The target is 6-carboxy-5,6,7,8-tetrahydropterin synthase from Verrucomicrobiota.

Target sequence: MFTVTKEFRFEAAHALPHLPEGHKCRRLHGHSYKFRVEVDGELDERGFVIDYAEISAEVNPIVDYLDHKNLNDLFDFHTSAENLAKWIFDELSKTLAVSRIVLFETANTSVIYPAR

Starting antibody Fv, with heavy (HC) and light (LC) chains each numbered sequentially: VH: EVQLQESGPSLVKPSQTLSLTCSVTGDSVTEDPWSWIRKFPGNKLEYMGYIYFRGYQSYHPSLKSRISITRDTSKNQYYLQLNSVTTEDTATYYCARRPNRYWGQGTSVTVSS VL: DIVLTQSPATLSVTPGDSVSLSCRASQSDLIVFHWYQQKSHESPRLLIKYDFMLASGIPSRFSGSGSGTDFTLSINSVETEDFGMYFCQQSYLRSTTFGGGTKLEIK

This is the structural model for those sequences.
């Protein structure tokens, strides 16, 4: 069993207006998002779990959709890191056997979906 | 300014397929989720589904077996196909951009023998 | 499925009155509420998005409030142009449902 990973980035803004007054995330703000796609599996006859190019082909349209956008214009759910990670996982699962998404809003904070 | 306009038949017989077109101006059907919503005679709204930037669809579970939403990017249009209609499908049908700031005018469809 | 219950079904008021329209969800947590107005022979118009955010071009007499499963649309000093149907909508990821509507009518 191996895990293949690839990381992707996008820039986006959003607000979380359901948060209490005074919370800074209630106002419009931006993040430099990073997420890691993880695929668990055994080697195929080529010696790969999955080719990195296959991952990129499916992920790049999602990155293009999110990049340089206001996420509140794209979605009608609260755009917490948890909800974004789940959305990315669910979208990729339509075409990839993705095992986990790890989404970073900052260099040192992240969400893993699904949980290990 | 984004504008959406529904077109299609106003009367469909039971067991036939309902086919509607949404024509979009002021935006591209490739950029956002594009939805179909219907309003039944009792003023109940039902979110039927959408097609979005990747060309994939998401459908209301109760409709999944007989609904299809597709698009034609060269005409900047997207479509609803609802198979095997019954009188319970009589409604006003709307196309709408997601997140829903822009709605079409609606088209009234009656399913009757 | 999440069920949205709007109340009252009909509300008869005189222009100048202030009113509150209720929307209650059958389940709690992570629900985003949107509010729409639909006048006779018109398409729905977004009033409030993301629980409390006034949509572009909507007068400040409209506001959203609430928490958890209970949300309210308030109209301060109803104007004659405000009569019509009001729908709440919830979203959680891919789940989207509408409430049954409240009719706001002139007394």
């Amino acid at each position: 069993m191996f895990t293949v990973t690839k990381e992707f980035r996008f820039e986006a803004a959003h607000a979380l207006p359901h948060l209490p007054e005074g919370h800074k995330c209630r106002r419009l703000h931006g993040h430099s998002y990073k997420f890691r796609v993880e695929v668990d599996g055994e080697l195929d006859e080529r010696g790969f779990v999955i080719d990195y190019a296959e991952i990129s082909a499916e992920v790049n349209p999602i990155v293009d959709y999110l990049d340089h956008k206001n996420l509140n214009d794209l979605f009608d759910f609260h755009t917490s890191a948890e909800n974004l990670a789940k959305w990315i996982f669910d979208e990729l699962s339509k075409t990839l056997a993705v095992s986990r998404i790890v989404l970073f809003e900052t260099a040192n904070t992240s969400v893993i979906y699904p949980a290990r | 300014e984004v504008q959406l306009q529904e077109s299609g038949p106003s009367l469909v017989k039971p067991s036939q397929t309902l086919s509607l077109t949404c024509s979009v101006t002021g935006d591209s059907v490739t950029e956002d989720p594009w939805s179909w919503i219907r309003k039944f005679p009792g003023n109940k709204l039902e979110y039927m589904g959408y097609i979005y930037f990747r060309g994939y669809q998401s459908y209301h579970p109760s409709l999944k077996s007989r609904i299809s939403i597709t698009r034609d990017t060269s005409k900047n249009q997207y479509y609803l196909q609802l198979n095997s209609v019954t009188t319970e499908d009589t409604a006003t049908y709307y196309c709408a951009r997601r997140p829903n700031r822009y709605w079409g005018q609606g088209t009234s469809v009656t399913v009757s023998s | 499925d999440i069920v949205l219950t709007q109340s009252p079904a009909t509300l008869s008021v005189t222009p100048g009155d202030s009113v509150s329209l209720s929307c209650r969800a059958s389940q709690s947590d992570l629900i985003v509420f949107h509010w729409y107005q639909q006048k006779s022979h018109e398409s729905p118009r977004l009033l409030i998005k993301y629980d409390f955010m006034l949509a572009s071009g909507i007068p400040s007499r409209f506001s959203g409030s609430g928490s958890g499963t209970d949300f309210t649309l308030s109209i301060n000093s109803v104007e004659t142009e405000d009569f019509g149907m009001y729908f709440c909508q919830q979203s959680y990821l891919r789940s989207t449902t509408f409430g049954g509507g409240t009719k706001l009518e002139i007394k």

All structures and mutational effects described here were predicted by a model, not measured.

Round 1 introduced HC p.Tyr52Lys, for which the model expected binding to fall. In CDR-H2, HC Tyr52 had rested against the target's Glu91 and hydrogen-bonded to it. Lysine could in principle pair with that glutamate, but the complex could no longer be placed reliably. A long, positive side chain may have sat poorly near HC Arg54 and target Lys94.

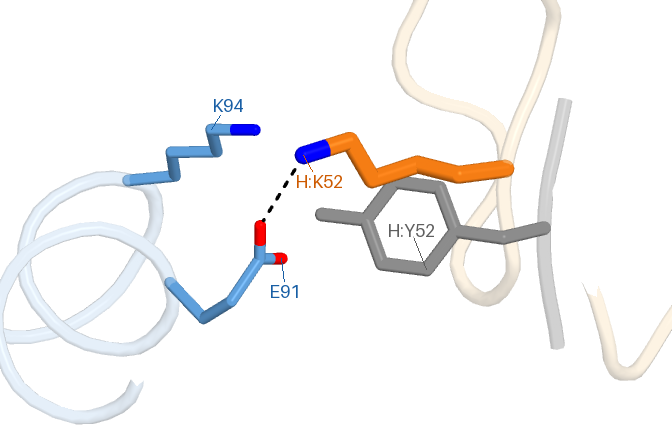
HC p.Tyr52Lys with target Glu91 and Lys94; in all close-ups the old side chain is gray, the new one orange and the target's residues blue. Each close-up shows one of several predicted models, with close polar atoms joined by dashes; a bond that most other predictions lack is treated as absent in the text.

Round 2 combined HC p.Tyr56Phe and LC p.Arg94His, which, from what the model said, likely enhanced binding. HC Tyr56 in CDR-H2 had touched target Thr95, while phenylalanine reached Lys94 as well. LC Arg94 in CDR-L3 had formed a salt bridge with target Glu91 but lay close to the like-charged Lys94; histidine only grazed Trp87 and Asp90. Relief of repulsion or better ring packing could have contributed. Both mutations entered the working design.

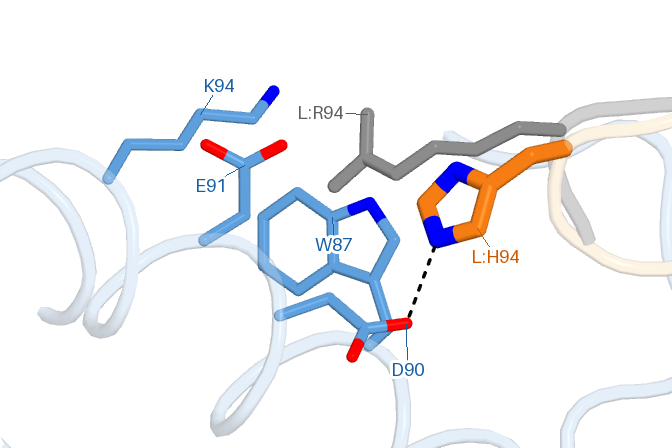
LC p.Arg94His with target Trp87, Asp90, Glu91 and Lys94.

Round 3 assessed HC p.Phe53Tyr with HC p.Arg54Ser, and the binder was predicted to underperform the working design. HC Phe53 had lain against the target's helical residues Ile62, Tyr65 and Trp87, while HC Arg54 formed salt bridges with Glu58 and Glu91. The variant had no trustworthy binding geometry. Serine could not replace those charge pairs, and a hydroxyl may have been unwelcome on the hydrophobic patch.

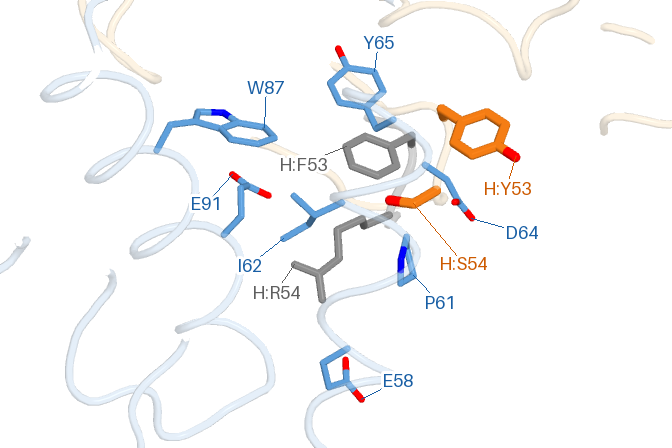
HC p.Phe53Tyr and HC p.Arg54Ser with target residues including Glu58, Ile62, Tyr65, Trp87 and Glu91.

With LC p.Lys49Asn and LC p.Tyr50Asn in place in round 4, predicted binding fell below that of the working design. The framework residue LC Lys49 had only brushed target Asp73. LC Tyr50 in CDR-L2, however, had contacted target Pro17, Asn72, Asp76, Phe77 and His78, and hydrogen-bonded to the backbone of Phe75 and Phe77. The model could not settle on a pose. Losing so well-connected a ring was the likelier cause, although neither mutation was tried alone.

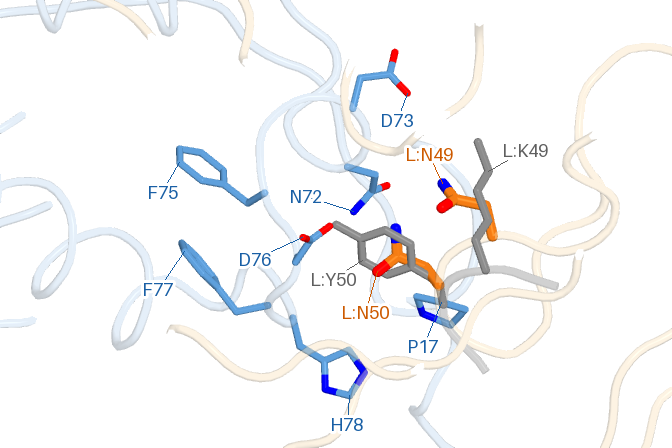
LC p.Lys49Asn and LC p.Tyr50Asn with target Pro17, Asn72, Asp73 and Phe75 through His78.

For HC p.Phe53Arg with HC p.Arg98Thr, in round 5, the model expected binding to fall sharply. The first put a charge where a ring had covered target Ile62, Tyr65 and Trp87. The second removed a CDR-H3 cation that lightly touched target Asp73 and Asp76. No dependable complex emerged, plausibly because the hydrophobic patch and the acidic site each lost a suitable partner.

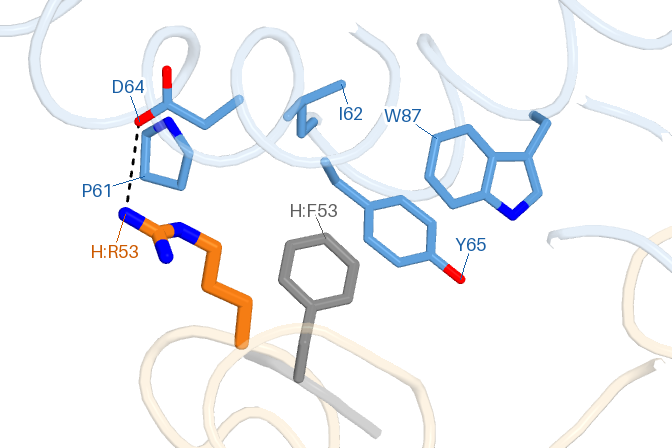
HC p.Phe53Arg with target residues including Ile62, Tyr65 and Trp87.

Round 6 paired HC p.Phe53Trp with HC p.Arg54Lys, and the model suggested that this diminished binding. Tryptophan kept the phenylalanine's contacts and added target Pro61 and Glu91. Lysine kept the salt bridge to target Glu58 and touched Pro61, but lost arginine's links to Glu91, Thr95 and Ile62. Arginine's broad guanidinium group can serve several partners at once, so preserving the charge alone may not have been enough.

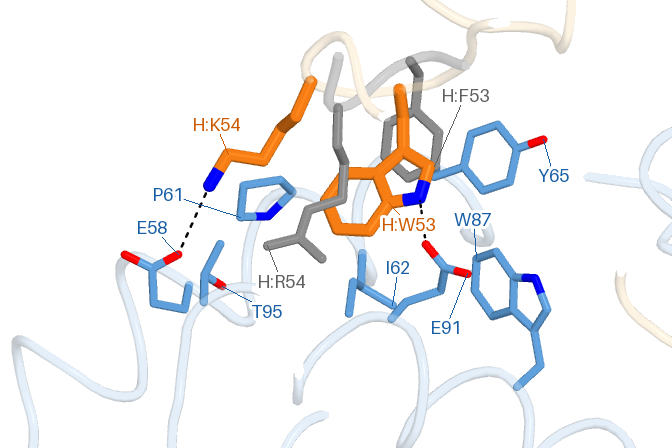
HC p.Phe53Trp and HC p.Arg54Lys with target residues including Glu58, Pro61, Tyr65, Trp87 and Glu91.

Round 7 assessed HC p.Phe56Tyr with LC p.Ser91Tyr; the binder underperformed the working design in the prediction. The HC mutation restored the original hydroxyl on the ring beside target Lys94 and Thr95. The LC mutation replaced a small CDR-L3 residue touching target Asp76 with a large polar ring. The resulting pose was too uncertain to show which change mattered.

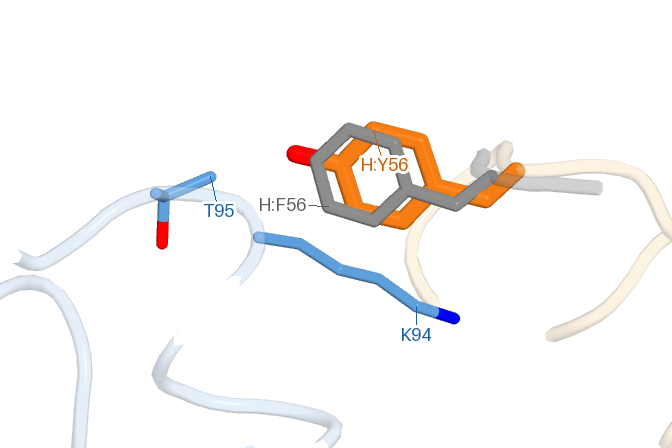
HC p.Phe56Tyr with target Lys94 and Thr95.

With LC p.Ser91Phe alone in round 8, the binder roughly matched the working design in predicted binding. Like serine, phenylalanine lay against target Asp76, and LC His34 gained a hydrogen bond to that aspartate. The site apparently had room for a ring, so bulk alone was unlikely to explain round 7. Serine was retained.

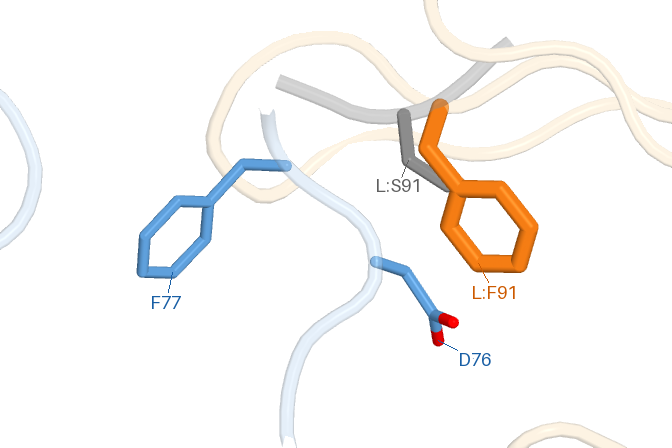
LC p.Ser91Phe with target Asp76 and Phe77.

Round 9 introduced LC p.Val32Ala, for which the model expected binding to rise substantially. In CDR-L1, alanine touched target Phe77 and His78 just as valine had. The differences lay nearby: LC Asp51 gained a hydrogen bond to target His78, and both it and LC Phe52 now contacted His18, although a few other contacts disappeared. Trimming the branched side chain may have let the light chain settle more comfortably against these target loops. Alanine joined the working design.

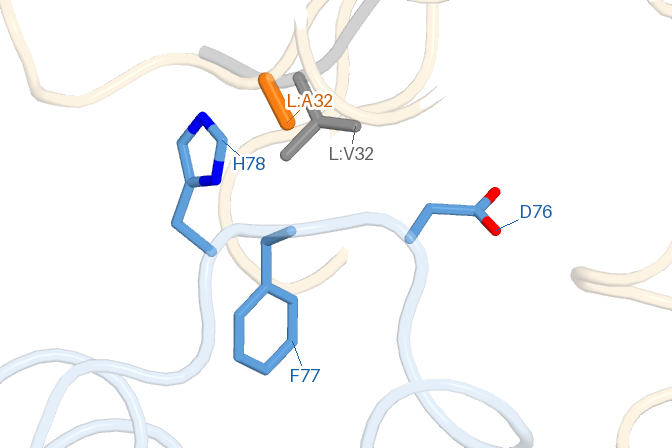
LC p.Val32Ala with target Asp76, Phe77 and His78.

Round 10 brought LC p.Asp51Tyr, which, from what the model said, likely diminished binding greatly. The CDR-L2 aspartate had hydrogen-bonded to target His78 and touched His18, whereas tyrosine lay against Pro17 instead. The neighbours suffered too: LC Tyr50 lost its hold on target Asp76 and the Phe75 backbone, and LC Phe52 left His18. The ring appeared to disrupt the fit of the surrounding loop.

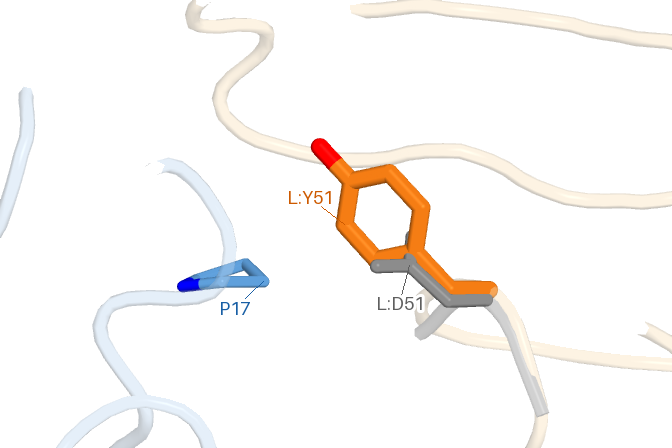
LC p.Asp51Tyr with target Pro17, the old binder laid onto the new pose.

Round 11 assessed HC p.Pro33Asp, and the binder was predicted to underperform the working design. The CDR-H1 proline had skimmed target Tyr65 and Leu74, and aspartate skimmed only Tyr65. Light-chain contacts were both gained and lost. These changes offered no clear explanation, though a carboxylate may have been costly beside a largely nonpolar surface.

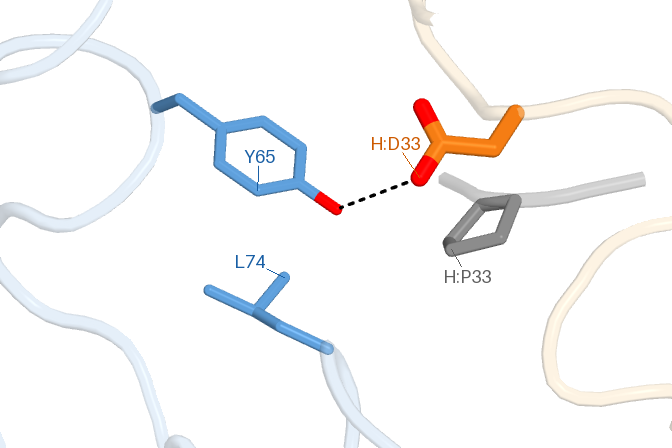
HC p.Pro33Asp with target Tyr65 and Leu74.

With HC p.Phe53Leu and LC p.Met53Tyr in place in round 12, predicted binding fell far below that of the working design. HC Leu53 kept only target Tyr65, giving up Pro61, Ile62 and Trp87. In CDR-L2, LC Tyr53 preserved methionine's contact with target Pro17 and added a hydrogen bond to Arg26. The shrunken hydrophobic contact was the more obvious liability, though the pairing left that unproven.

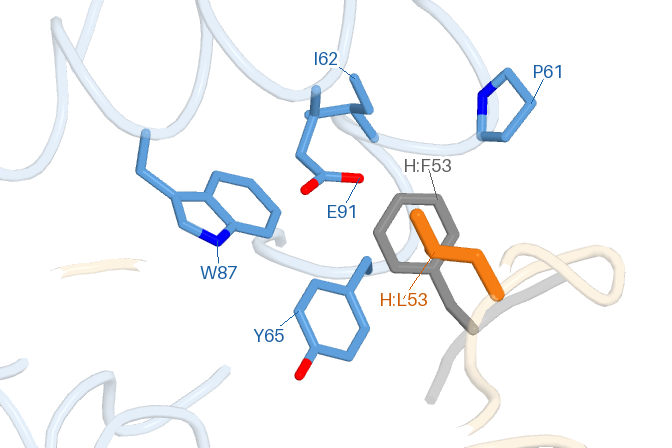
HC p.Phe53Leu with target Pro61, Ile62, Tyr65, Trp87 and Glu91.

For HC p.Pro33Trp with HC p.Arg98His, in round 13, the model expected binding to hold. Tryptophan reached further than proline, hydrogen-bonding to target Tyr65 and resting on Trp87, but HC Phe53 lost its own contact with Trp87. Histidine still touched target Asp76, without arginine's salt bridge, while HC Arg54 regained links to Ile62 and Glu91. Gains and losses may have cancelled, and neither mutation was kept.

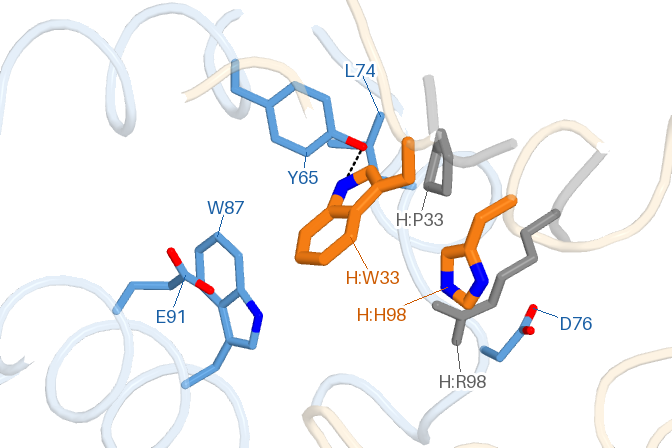
HC p.Pro33Trp and HC p.Arg98His with target residues including Tyr65, Asp76 and Trp87.

Round 14 combined HC p.Tyr52Asn and HC p.Arg98Lys, which the model suggested enhanced binding. Asparagine kept the hydrogen bond to target Glu91 while shedding tyrosine's packing there and its bond to Lys94. Lysine preserved the salt bridge to target Asp76. Nearby, HC Pro33 settled onto target Tyr65, and HC Arg54 gained contact with Ile62 and the Glu91 backbone. Slimmer side chains with the same key polar partners may have eased the fit, though neither could be credited separately. Both were carried forward.

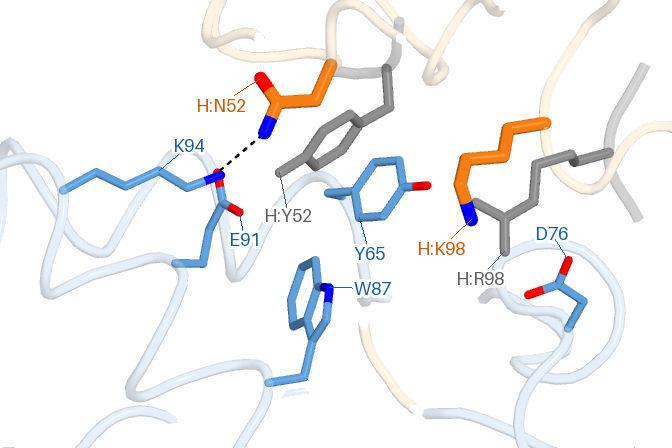
HC p.Tyr52Asn and HC p.Arg98Lys with target residues including Asp76, Glu91 and Lys94.

Round 15 assessed HC p.Arg54Leu with HC p.Arg101Ser; predicted binding was weaker than for the working design. Leucine touched only target Pro61, abandoning arginine's network with Glu58, Ile62, Glu91 and Thr95. In CDR-H3, serine lost the hydrogen bond from HC Arg101 to the backbone of target Asn72 and found no stable partner. A new salt bridge between LC Lys49 and target Asp73 apparently did not compensate.

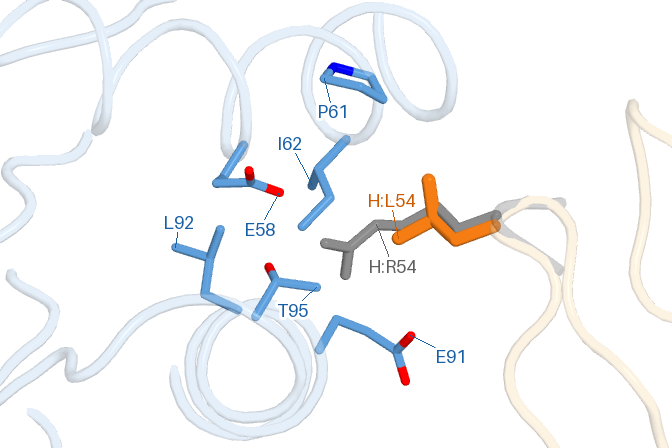
HC p.Arg54Leu with target residues including Glu58, Pro61, Ile62, Glu91 and Thr95.

With LC p.Asp51Gln in place in round 16, the binder was predicted to perform about like the working design. Glutamine preserved the hydrogen bond to target His78, with modest contact changes elsewhere. Set beside round 10, this suggested that the position needed a suitably sized hydrogen-bonding partner more than a negative charge. Aspartate stayed.

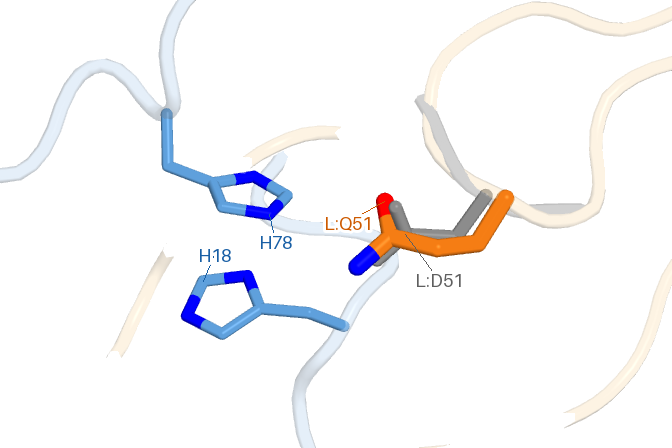
LC p.Asp51Gln with target His18 and His78.

For HC p.Pro99Ser with LC p.Ser91Met, in round 17, the model expected binding to fall. The CDR-H3 proline had lain against target Asp73 and Asp76, whereas serine touched Leu74 instead. Methionine still contacted target Asp76 but lacked the hydrogen bond made by LC Ser91, and LC Gln89 lost its bond to Asp76 too. Because phenylalanine had been tolerated at LC position 91, losing proline's shape and rigidity was a plausible contributor.

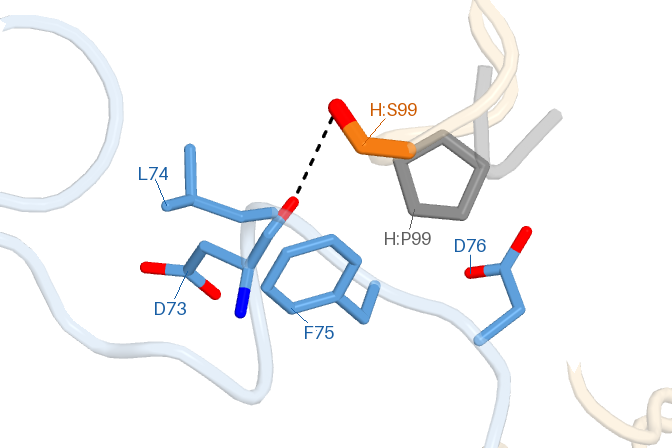
HC p.Pro99Ser with target Asp73, Leu74, Phe75 and Asp76.

The best design overall was the one from round 14, carrying HC p.Tyr52Asn, p.Tyr56Phe and p.Arg98Lys, and LC p.Val32Ala and p.Arg94His. It had a confidently modelled interface and was predicted to bind far better than the starting design.

Final sequence: VH: EVQLQESGPSLVKPSQTLSLTCSVTGDSVTEDPWSWIRKFPGNKLEYMGYINFRGFQSYHPSLKSRISITRDTSKNQYYLQLNSVTTEDTATYYCARKPNRYWGQGTSVTVSS VL: DIVLTQSPATLSVTPGDSVSLSCRASQSDLIAFHWYQQKSHESPRLLIKYDFMLASGIPSRFSGSGSGTDFTLSINSVETEDFGMYFCQQSYLHSTTFGGGTKLEIK

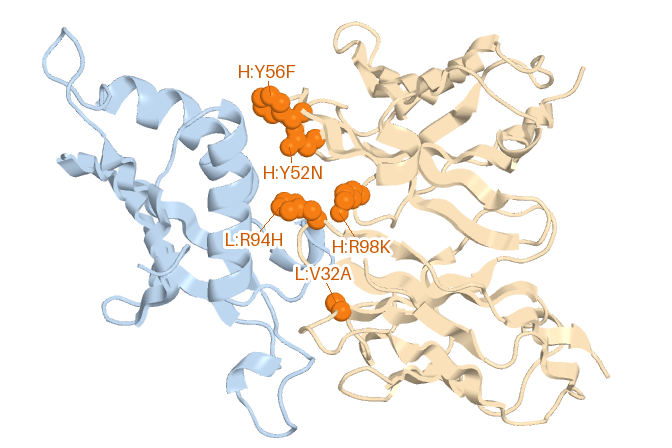
The whole final complex, with the target in pale blue, the binder in pale orange and the side chains that differ from the start as orange spheres.

On the target's helices, the predictions favored phenylalanine at HC 53 against Ile62, Tyr65 and Trp87, and arginine at HC 54 spanning Glu58 and Glu91. Every variant that replaced either fared worse, though always alongside a second mutation. The preferred combination around them was a small, neutral hydrogen-bonding residue at HC 52 for target Glu91, a nonpolar ring at HC 56 over Lys94 and Thr95, and histidine at LC 94, which ended up bonded to Asp90.

On the target's loops, the predictions favored surrounding Asp76 with lysine at HC 98, proline at HC 99 and hydrogen bonds from LC His34, Gln89 and Ser91. LC Tyr50 supplied broad packing and backbone hydrogen bonds, while aspartate or glutamine at LC 51 suited target His78. The clearest gain from a single mutation came from a small side chain, alanine, at LC 32 beside target Phe77 and His78.

The predictions argued against tyrosine at LC 51, lysine at HC 52 and aspartate at HC 33, and, less directly, against giving up LC Tyr50, HC Phe53 or HC Arg54. Overall, they favored keeping those aromatic and charged anchors while trimming selected side chains around them.